Interviewer: The target is a 3-hydroxyacyl-CoA dehydrogenase NAD-binding domain-containing protein from Streptomycetaceae.

Target sequence: MAFTVPADVENRPVAVIGSGTLGRRIALMFATRGGEVRIYDKSKEAGEAARAYVVENVAEVAAGIEGGSPGRAGVTDDMAEALAGAWLVVEAVPERLGAPTCPPDRASC

Starting minibinder: QYLYVRIRQEGDYLTIQFFESDKVVFVVTASLDPNSEEAKKAYEEAKKYLDKNYPGLEVRPFVVDGGKLLVIQPKKPQ

Predicted starting complex, target first:
Amino acid sequence: MAFTVPADVENRPVAVIGSGTLGRRIALMFATRGGEVRIYDKSKEAGEAARAYVVENVAEVAAGIEGGSPGRAGVTDDMAEALAGAWLVVEAVPERLGAPTCPPDRASC
Amino acid sequence: QYLYVRIRQEGDYLTIQFFESDKVVFVVTASLDPNSEEAKKAYEEAKKYLDKNYPGLEVRPFVVDGGKLLVIQPKKPQ
Repeated sequence: MAFTVPADVENRPVAVIGSGTLGRRIALMFATRGGEVRIYDKSKEAGEAARAYVVENVAEVAAGIEGGSPGRAGVTDDMAEALAGAWLVVEAVPERLGAPTCPPDRASC
Repeated sequence: QYLYVRIRQEGDYLTIQFFESDKVVFVVTASLDPNSEEAKKAYEEAKKYLDKNYPGLEVRPFVVDGGKLLVIQPKKPQ
């Protein structure tokens, strides 16, 4: 197996690459269990809008989930910062053309 | 070491790709319509894949803004 769930996974963030409608929904999902989610976007304005969406909704959504707890959401325009310590990285890709995207800092494309 | 997942939305459908070492190792197509057979099949397919390949993880459905997404999360210790 290439990936193994780390023992401290509950203390590690989830990184979400992209802050559009899909990305912020994904970030909200992962913030409902009391953990940390980091939102990456080149646009600081877009990233902050996505963080605000999560912060505005997470308490209500988490209250409706068994075992739910409002988590934290951060934003960065620095990919290395987004990926640092993450156990899961979710890339939300725009619908157009779908140009191939390699994972950052893992391989060239 | 992290698990990398790419999610692409095309209309009411999501294509979800799991990567290991920059290679796609699993693909599932889901519907955002929570009542569709496609959404139910995608959940079952994702659950089966995770149970086999990443036994410390689980998948659960998650509804937000009228759509349904799949959440990957660590299993709770017993």

Designer: All structures here are modelled rather than measured, so every effect on binding is a prediction.

Interviewer: The first candidate is Q1D. The binder's Gln1 rests against target Phe3 and hydrogen-bonds to the backbone of Ala2. What happens?

Designer: It is predicted to be neutral, so the starting design remains the incumbent. Aspartate only grazes target Phe3 and Ala86, which suggests the original contacts matter little.

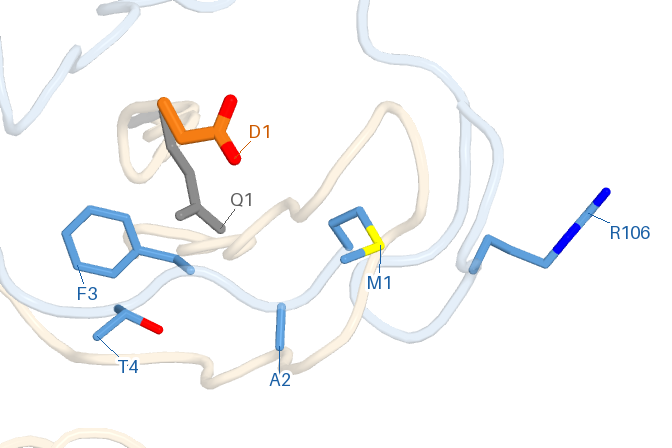
Q1D near target Met1, Ala2 and Phe3, with the old side chain gray, the new one orange and target residues blue. Dashes in these pictures mark polar contacts in a single prediction; only those that persist from model to model count as bonds in the text.

Interviewer: And L3E/E10S? In the binder's first strand, Leu3 lies against target Phe3 and Leu88 and pairs its backbone with Trp87 and Val89. Binder Glu10 just brushes target Glu95.

Designer: Predicted affinity decreases sharply, and no reliable bound arrangement emerges. A charge among hydrophobic neighbors is the likelier culprit, although the substitutions aren't separated.

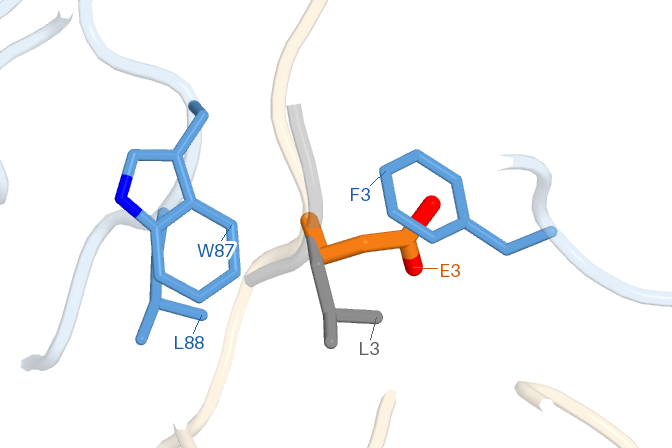
L3E with target Phe3, Trp87 and Leu88.

Interviewer: What about Q9F? Binder Gln9, on the same strand, lightly touches target Leu22, Val93 and Glu95.

Designer: That is computed to be unfavorable. The ring settles against Leu22 and Glu95, but elsewhere binder Asp65 loses its hydrogen bond to target Tyr53. Added hydrophobic contact apparently isn't enough here.

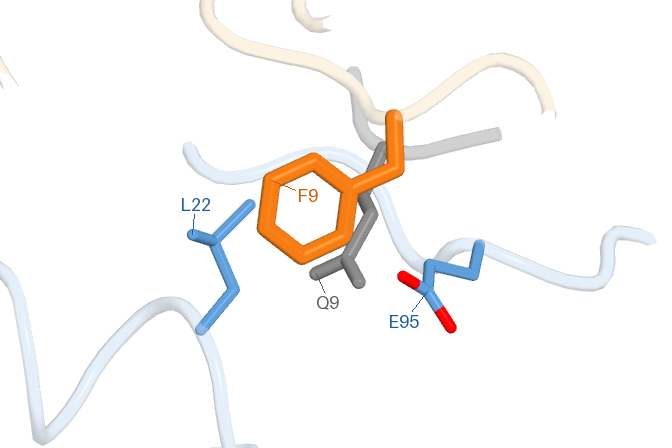
Q9F with target Leu22 and Glu95.

Interviewer: V71Q changes the binder's fifth strand, where valine meets Met29 and Phe30 of a target helix.

Designer: The modelled interface improves, and this becomes the incumbent. Glutamine keeps those contacts, reaches target Arg33 and hydrogen-bonds to the Met29 backbone. Its length probably lets it retain the packing while giving its amide a partner.

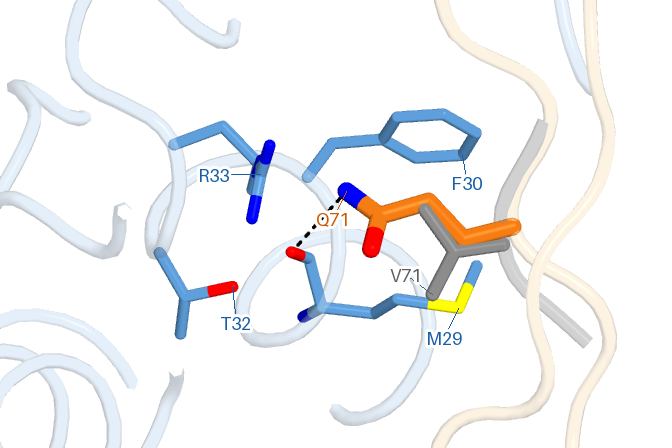
V71Q with target Met29, Phe30, Thr32 and Arg33.

Interviewer: How about Q9T? In the incumbent, binder Gln9 pairs its backbone with target Val93.

Designer: It is expected to be a weaker binder. Threonine contacts target Leu22, but the pairing disappears. Both replacements here gain Leu22 contact without benefit, so flexible, polar glutamine may simply fit this stretch better.

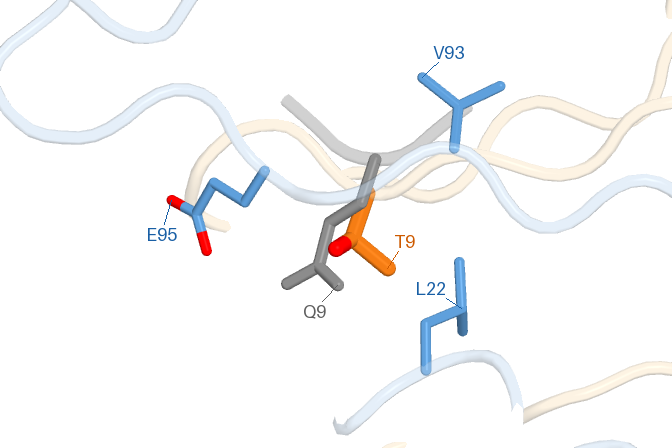
Q9T with target Leu22, Val93 and Glu95.

Interviewer: Y54Q replaces a binder loop tyrosine that leans on target Phe3.

Designer: Predicted affinity is essentially unchanged, and the incumbent stays. Glutamine hydrogen-bonds to the Phe3 backbone, while binder Gln73 loses its bond to target Arg33. The gains and losses may cancel.

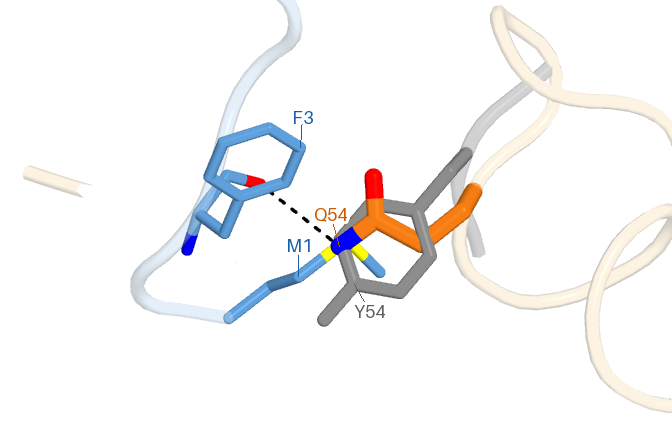
Y54Q with target Met1 and Phe3.

Interviewer: K75E reverses the charge of a binder loop residue that only skims target Glu10.

Designer: It is predicted to be neutral and isn't kept. Glutamate is similarly peripheral, probably too loosely engaged for charge to matter. The bond from binder Asp65 to target Tyr53 goes here too, so its loss is a doubtful explanation for Q9F.

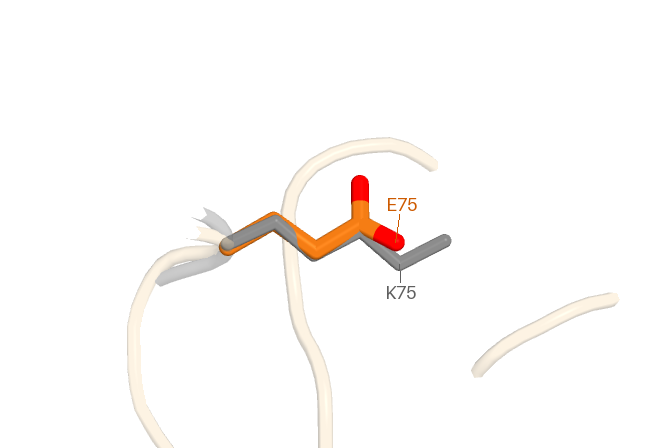
K75E, with no target residue close enough to be drawn.

Interviewer: Take R6I/L69V. Binder Arg6 lies along target Glu91 and Val93, forming a salt bridge with the glutamate. Binder Leu69 contacts Arg25, Ile26 and Met29 on the target helix.

Designer: The modelled interface deteriorates. Isoleucine cannot make the salt bridge and hardly reaches either neighbor, while valine retains only Met29. Both side chains are shorter, and either could be responsible.

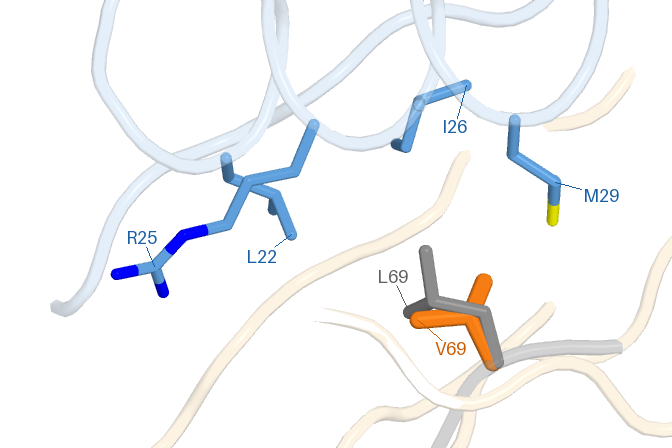
L69V with target Leu22, Arg25, Ile26 and Met29.

Interviewer: What of L3I/R6E? It changes the binder leucine beside target Phe3 and Leu88, and the arginine bridging to target Glu91.

Designer: This is expected to be a much weaker binder. Isoleucine preserves the leucine's contacts and backbone pairing. Glutamate still touches target Val93 but puts negative charge beside Glu91. Repulsion is plausible, though this pair alone cannot assign blame.

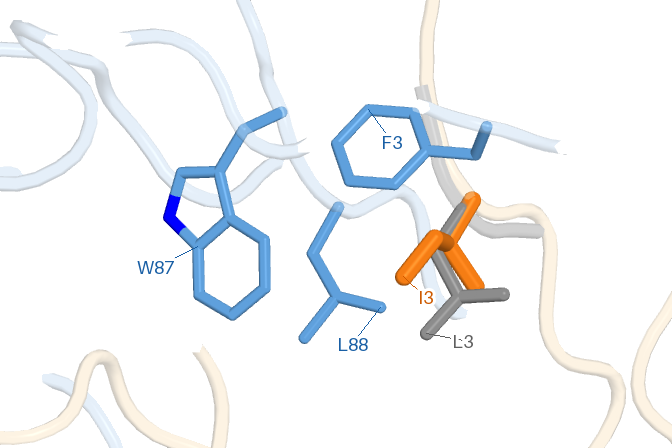
L3I with target Phe3, Trp87 and Leu88.

Interviewer: Y54I returns to the binder tyrosine against target Phe3.

Designer: The modelled interface holds about level, leaving the incumbent in place. Isoleucine also touches Phe3. With glutamine tolerated too, this position doesn't seem to need an aromatic ring.

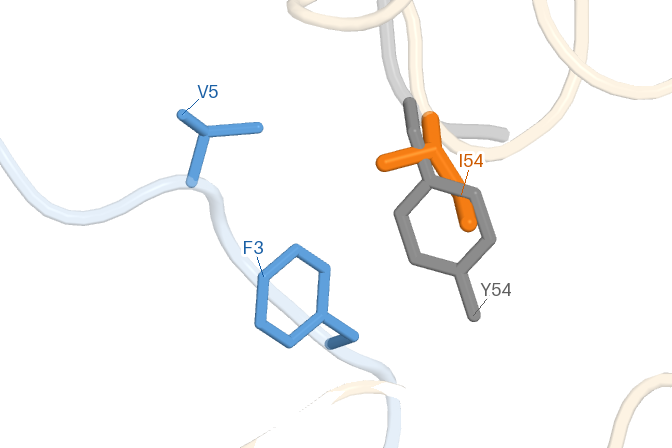
Y54I with target Phe3 and Val5.

Interviewer: And L3I/R8L? Binder Leu3 sits by target Phe3 and Leu88, and binder Arg8 rests on target Val93.

Designer: Together they are predicted to be deleterious. Both new residues keep those contacts, yet binder Gln9 loses its backbone bond to Val93. The strand pairing may be loosening, but I can't say which substitution causes it.

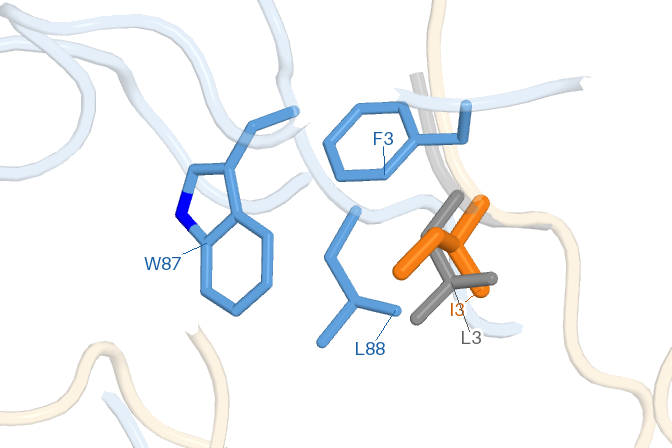
L3I with target Phe3, Trp87 and Leu88.

Interviewer: What does R6E do alone, replacing the binder arginine that contacts target Val93 and bridges to Glu91?

Designer: Predicted affinity decreases. Val93 contact survives, but attraction to Glu91 becomes likely repulsion, which supports a role for the salt bridge. The decline is smaller than with L3I/R6E, hinting that isoleucine at binder position 3 has a cost its contacts don't reveal.

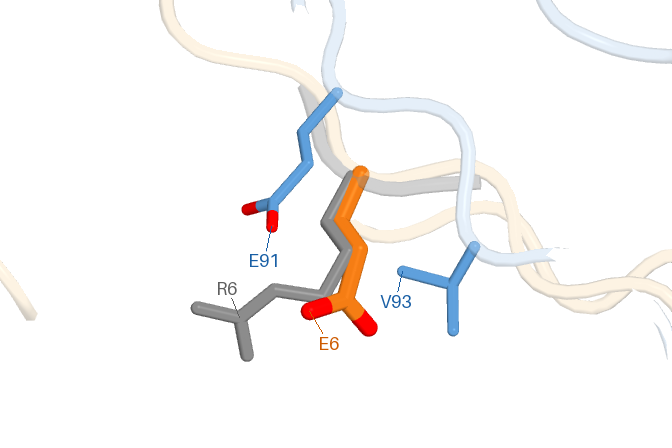
R6E with target Glu91 and Val93.

Interviewer: K76R alters a binder loop lysine that has no persistent contact with the target in the incumbent.

Designer: It is computed to be favorable and is carried forward with V71Q. Arginine forms a salt bridge with target Glu10, lies against Arg33 and hydrogen-bonds to the backbones of Arg33 and Gly67. Binder Pro74 also gains a backbone bond to Arg33. The broad guanidinium group can engage several partners at once, which probably outweighs the positive charge of Arg33 nearby.

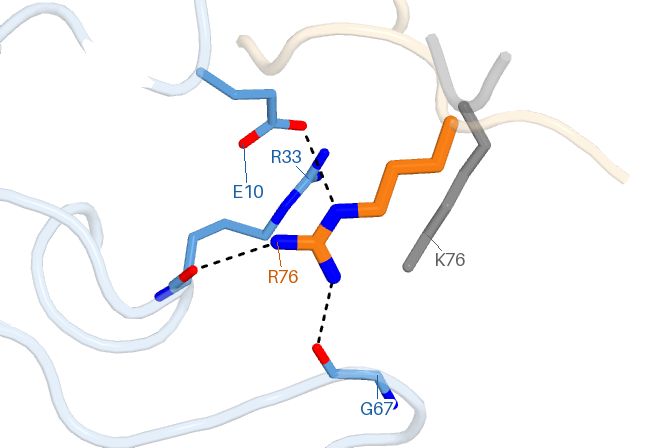
K76R with target Glu10, Arg33 and Gly67.

Interviewer: How does Y4M fare? Binder Tyr4, in the first strand, covers target Val89 and Glu91 and hydrogen-bonds to the latter.

Designer: Predicted affinity hardly moves, so tyrosine stays. Methionine keeps only the Val89 contact, suggesting that the hydrogen bond is dispensable.

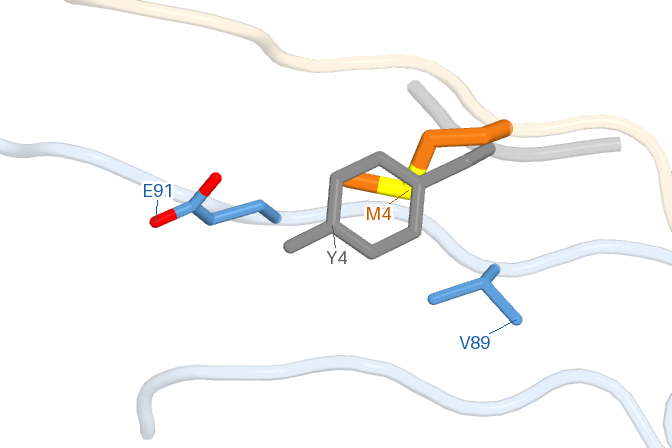
Y4M with target Val89 and Glu91.

Interviewer: Consider L3P/E38S. Binder Leu3 contacts target Phe3 and Leu88 and pairs with Trp87 and Val89. Glu38, in the binder's helix, has no lasting target contact.

Designer: The pair is predicted to be strongly deleterious. Proline keeps the side-chain contacts but, lacking an amide hydrogen, loses the Trp87 pairing. The binder's Gln9 bond to target Val93 and Asp65 salt bridge to target Arg25 also go. Serine stays clear of the target. I suspect proline disrupts the strand, though it isn't isolated.

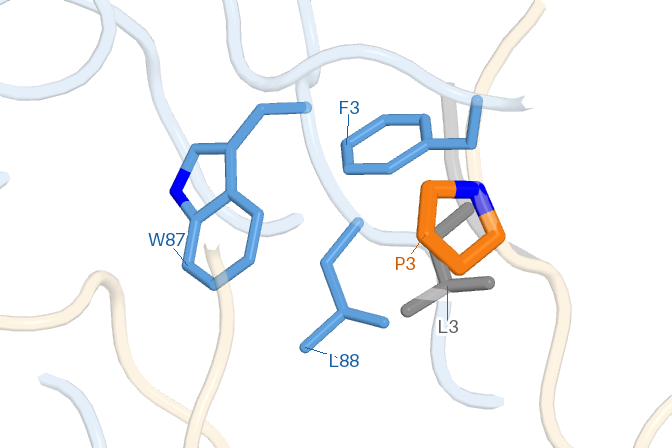
L3P with target Phe3, Trp87 and Leu88.

Interviewer: E58P is in the binder's fourth strand, where glutamate only brushes target Arg33.

Designer: The modelled interface deteriorates severely. Proline makes no stable target contact, and binder Ile7, Phe62 and Val64 lose touch with target Leu22, Val61 and Arg25, respectively. Such scattered changes suggest that proline distorts the binder's sheet.

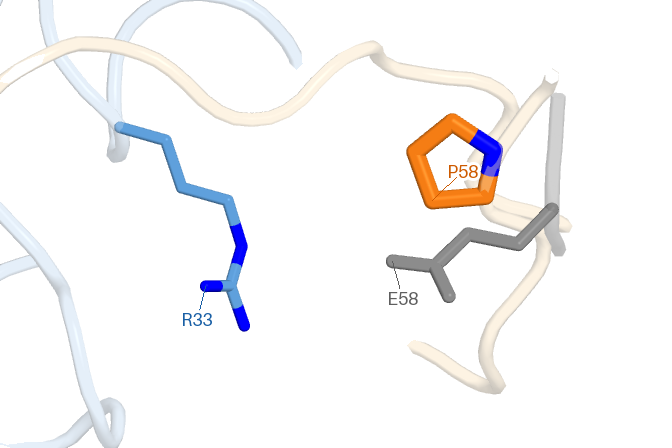
E58P with target Arg33.

Interviewer: Further along that strand is F62L. The binder's phenylalanine touches target Met29, Thr32, Val61 and Ile65.

Designer: That is predicted to be neutral, and the incumbent stands. Leucine retains Met29 and Ile65, while binder Val64 picks up target Leu28 and Met29, and binder Arg60 bonds to the target's Glu66 backbone. These may compensate for the smaller side chain.

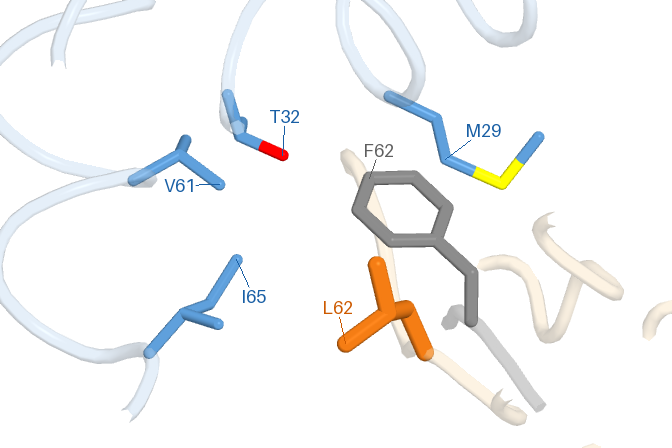
F62L with target Met29, Thr32, Val61 and Ile65.

Interviewer: And P74K? Binder Pro74, in the fifth strand, nestles against target Val9, Glu10 and Trp87, with a backbone bond to Arg33.

Designer: It is computed to be unfavorable. Lysine keeps Val9 and Glu10 but loses Trp87 and the Arg33 bond, and forms no salt bridge with Glu10. The compact, rigid proline probably holds this segment in place.

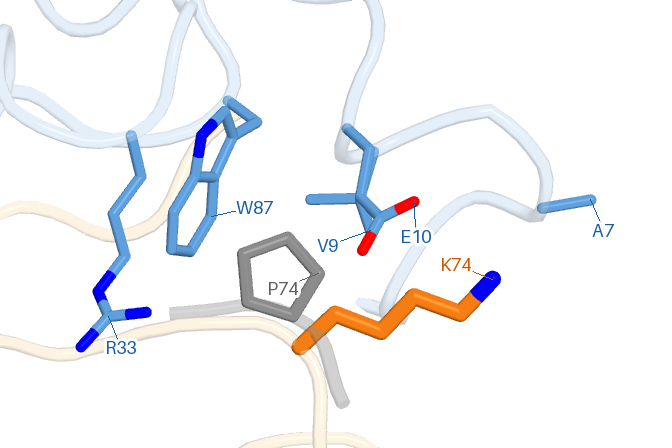
P74K with target Ala7, Val9, Glu10, Arg33 and Trp87.

Interviewer: What about Y13K/Q73A? Tyr13, in the binder's second strand, has no consistent target contact. Binder Gln73 touches and hydrogen-bonds to target Arg33.

Designer: Predicted affinity increases, and both substitutions are kept. Lysine doesn't engage the target, and alanine still touches Arg33 without the hydrogen bond. Binder Gln71 now lies against Arg33, and binder Arg60 bonds to the target's Glu66 backbone, though it also nears the like charge of Arg33. Alanine may relieve crowding, but the contacts don't clearly explain the gain, and neither substitution can take sole credit.

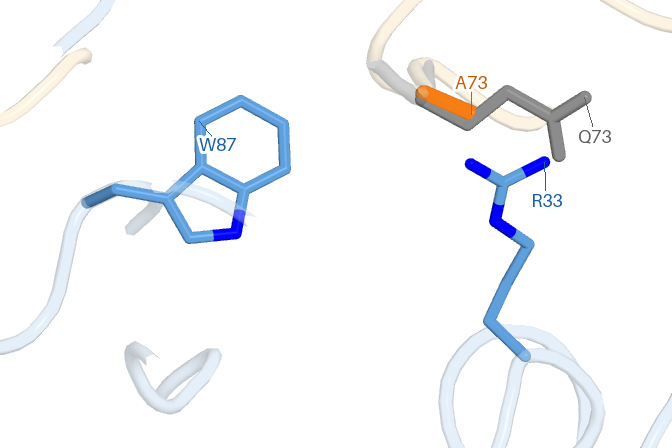
Q73A with target Arg33 and Trp87.

Interviewer: Which design comes out best overall?

Designer: That last candidate, carrying Y13K/V71Q/Q73A/K76R. It is expected to be a much stronger binder than the starting design, and its interface is modelled with confidence.

Final sequence: QYLYVRIRQEGDKLTIQFFESDKVVFVVTASLDPNSEEAKKAYEEAKKYLDKNYPGLEVRPFVVDGGKLLQIAPKRPQ

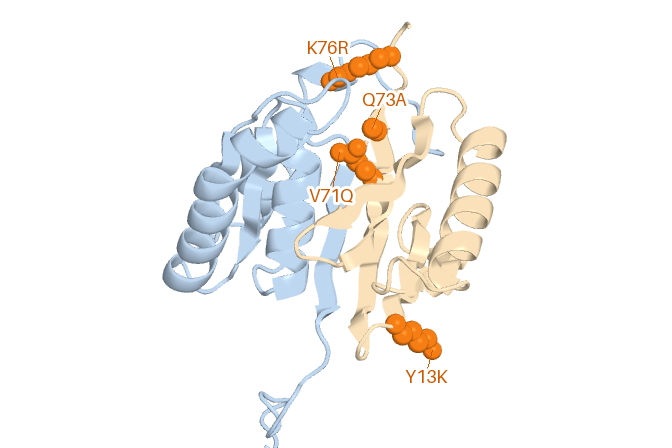
The whole final complex, with the target pale blue, the binder pale orange and side chains that differ from the start as orange spheres.

Interviewer: So what does this target want from a binder?

Designer: The predictions favor a first strand that pairs its backbone along the target from Trp87 to Glu95. On that strand they favor leucine at binder position 3 against target Phe3 and Leu88, arginine at 6 opposite Glu91, and glutamine at 9.

Against the target helix, they favor hydrophobic side chains at binder positions 62 and 69, with either phenylalanine or leucine serving at 62, and glutamine at 71 to reach the Met29 backbone. Around target Glu10 and Arg33, they favor proline at 74 and arginine at 76. Alanine at 73 is supported only together with lysine at 13.

Binder positions 1, 4, 54 and 75 tolerate the substitutions tried. The predictions argue against negative charge facing target Glu91, phenylalanine or threonine at binder position 9, and proline at 58. On the evidence of paired substitutions, they also argue against replacing the binder's Leu3, especially with a charged residue or proline.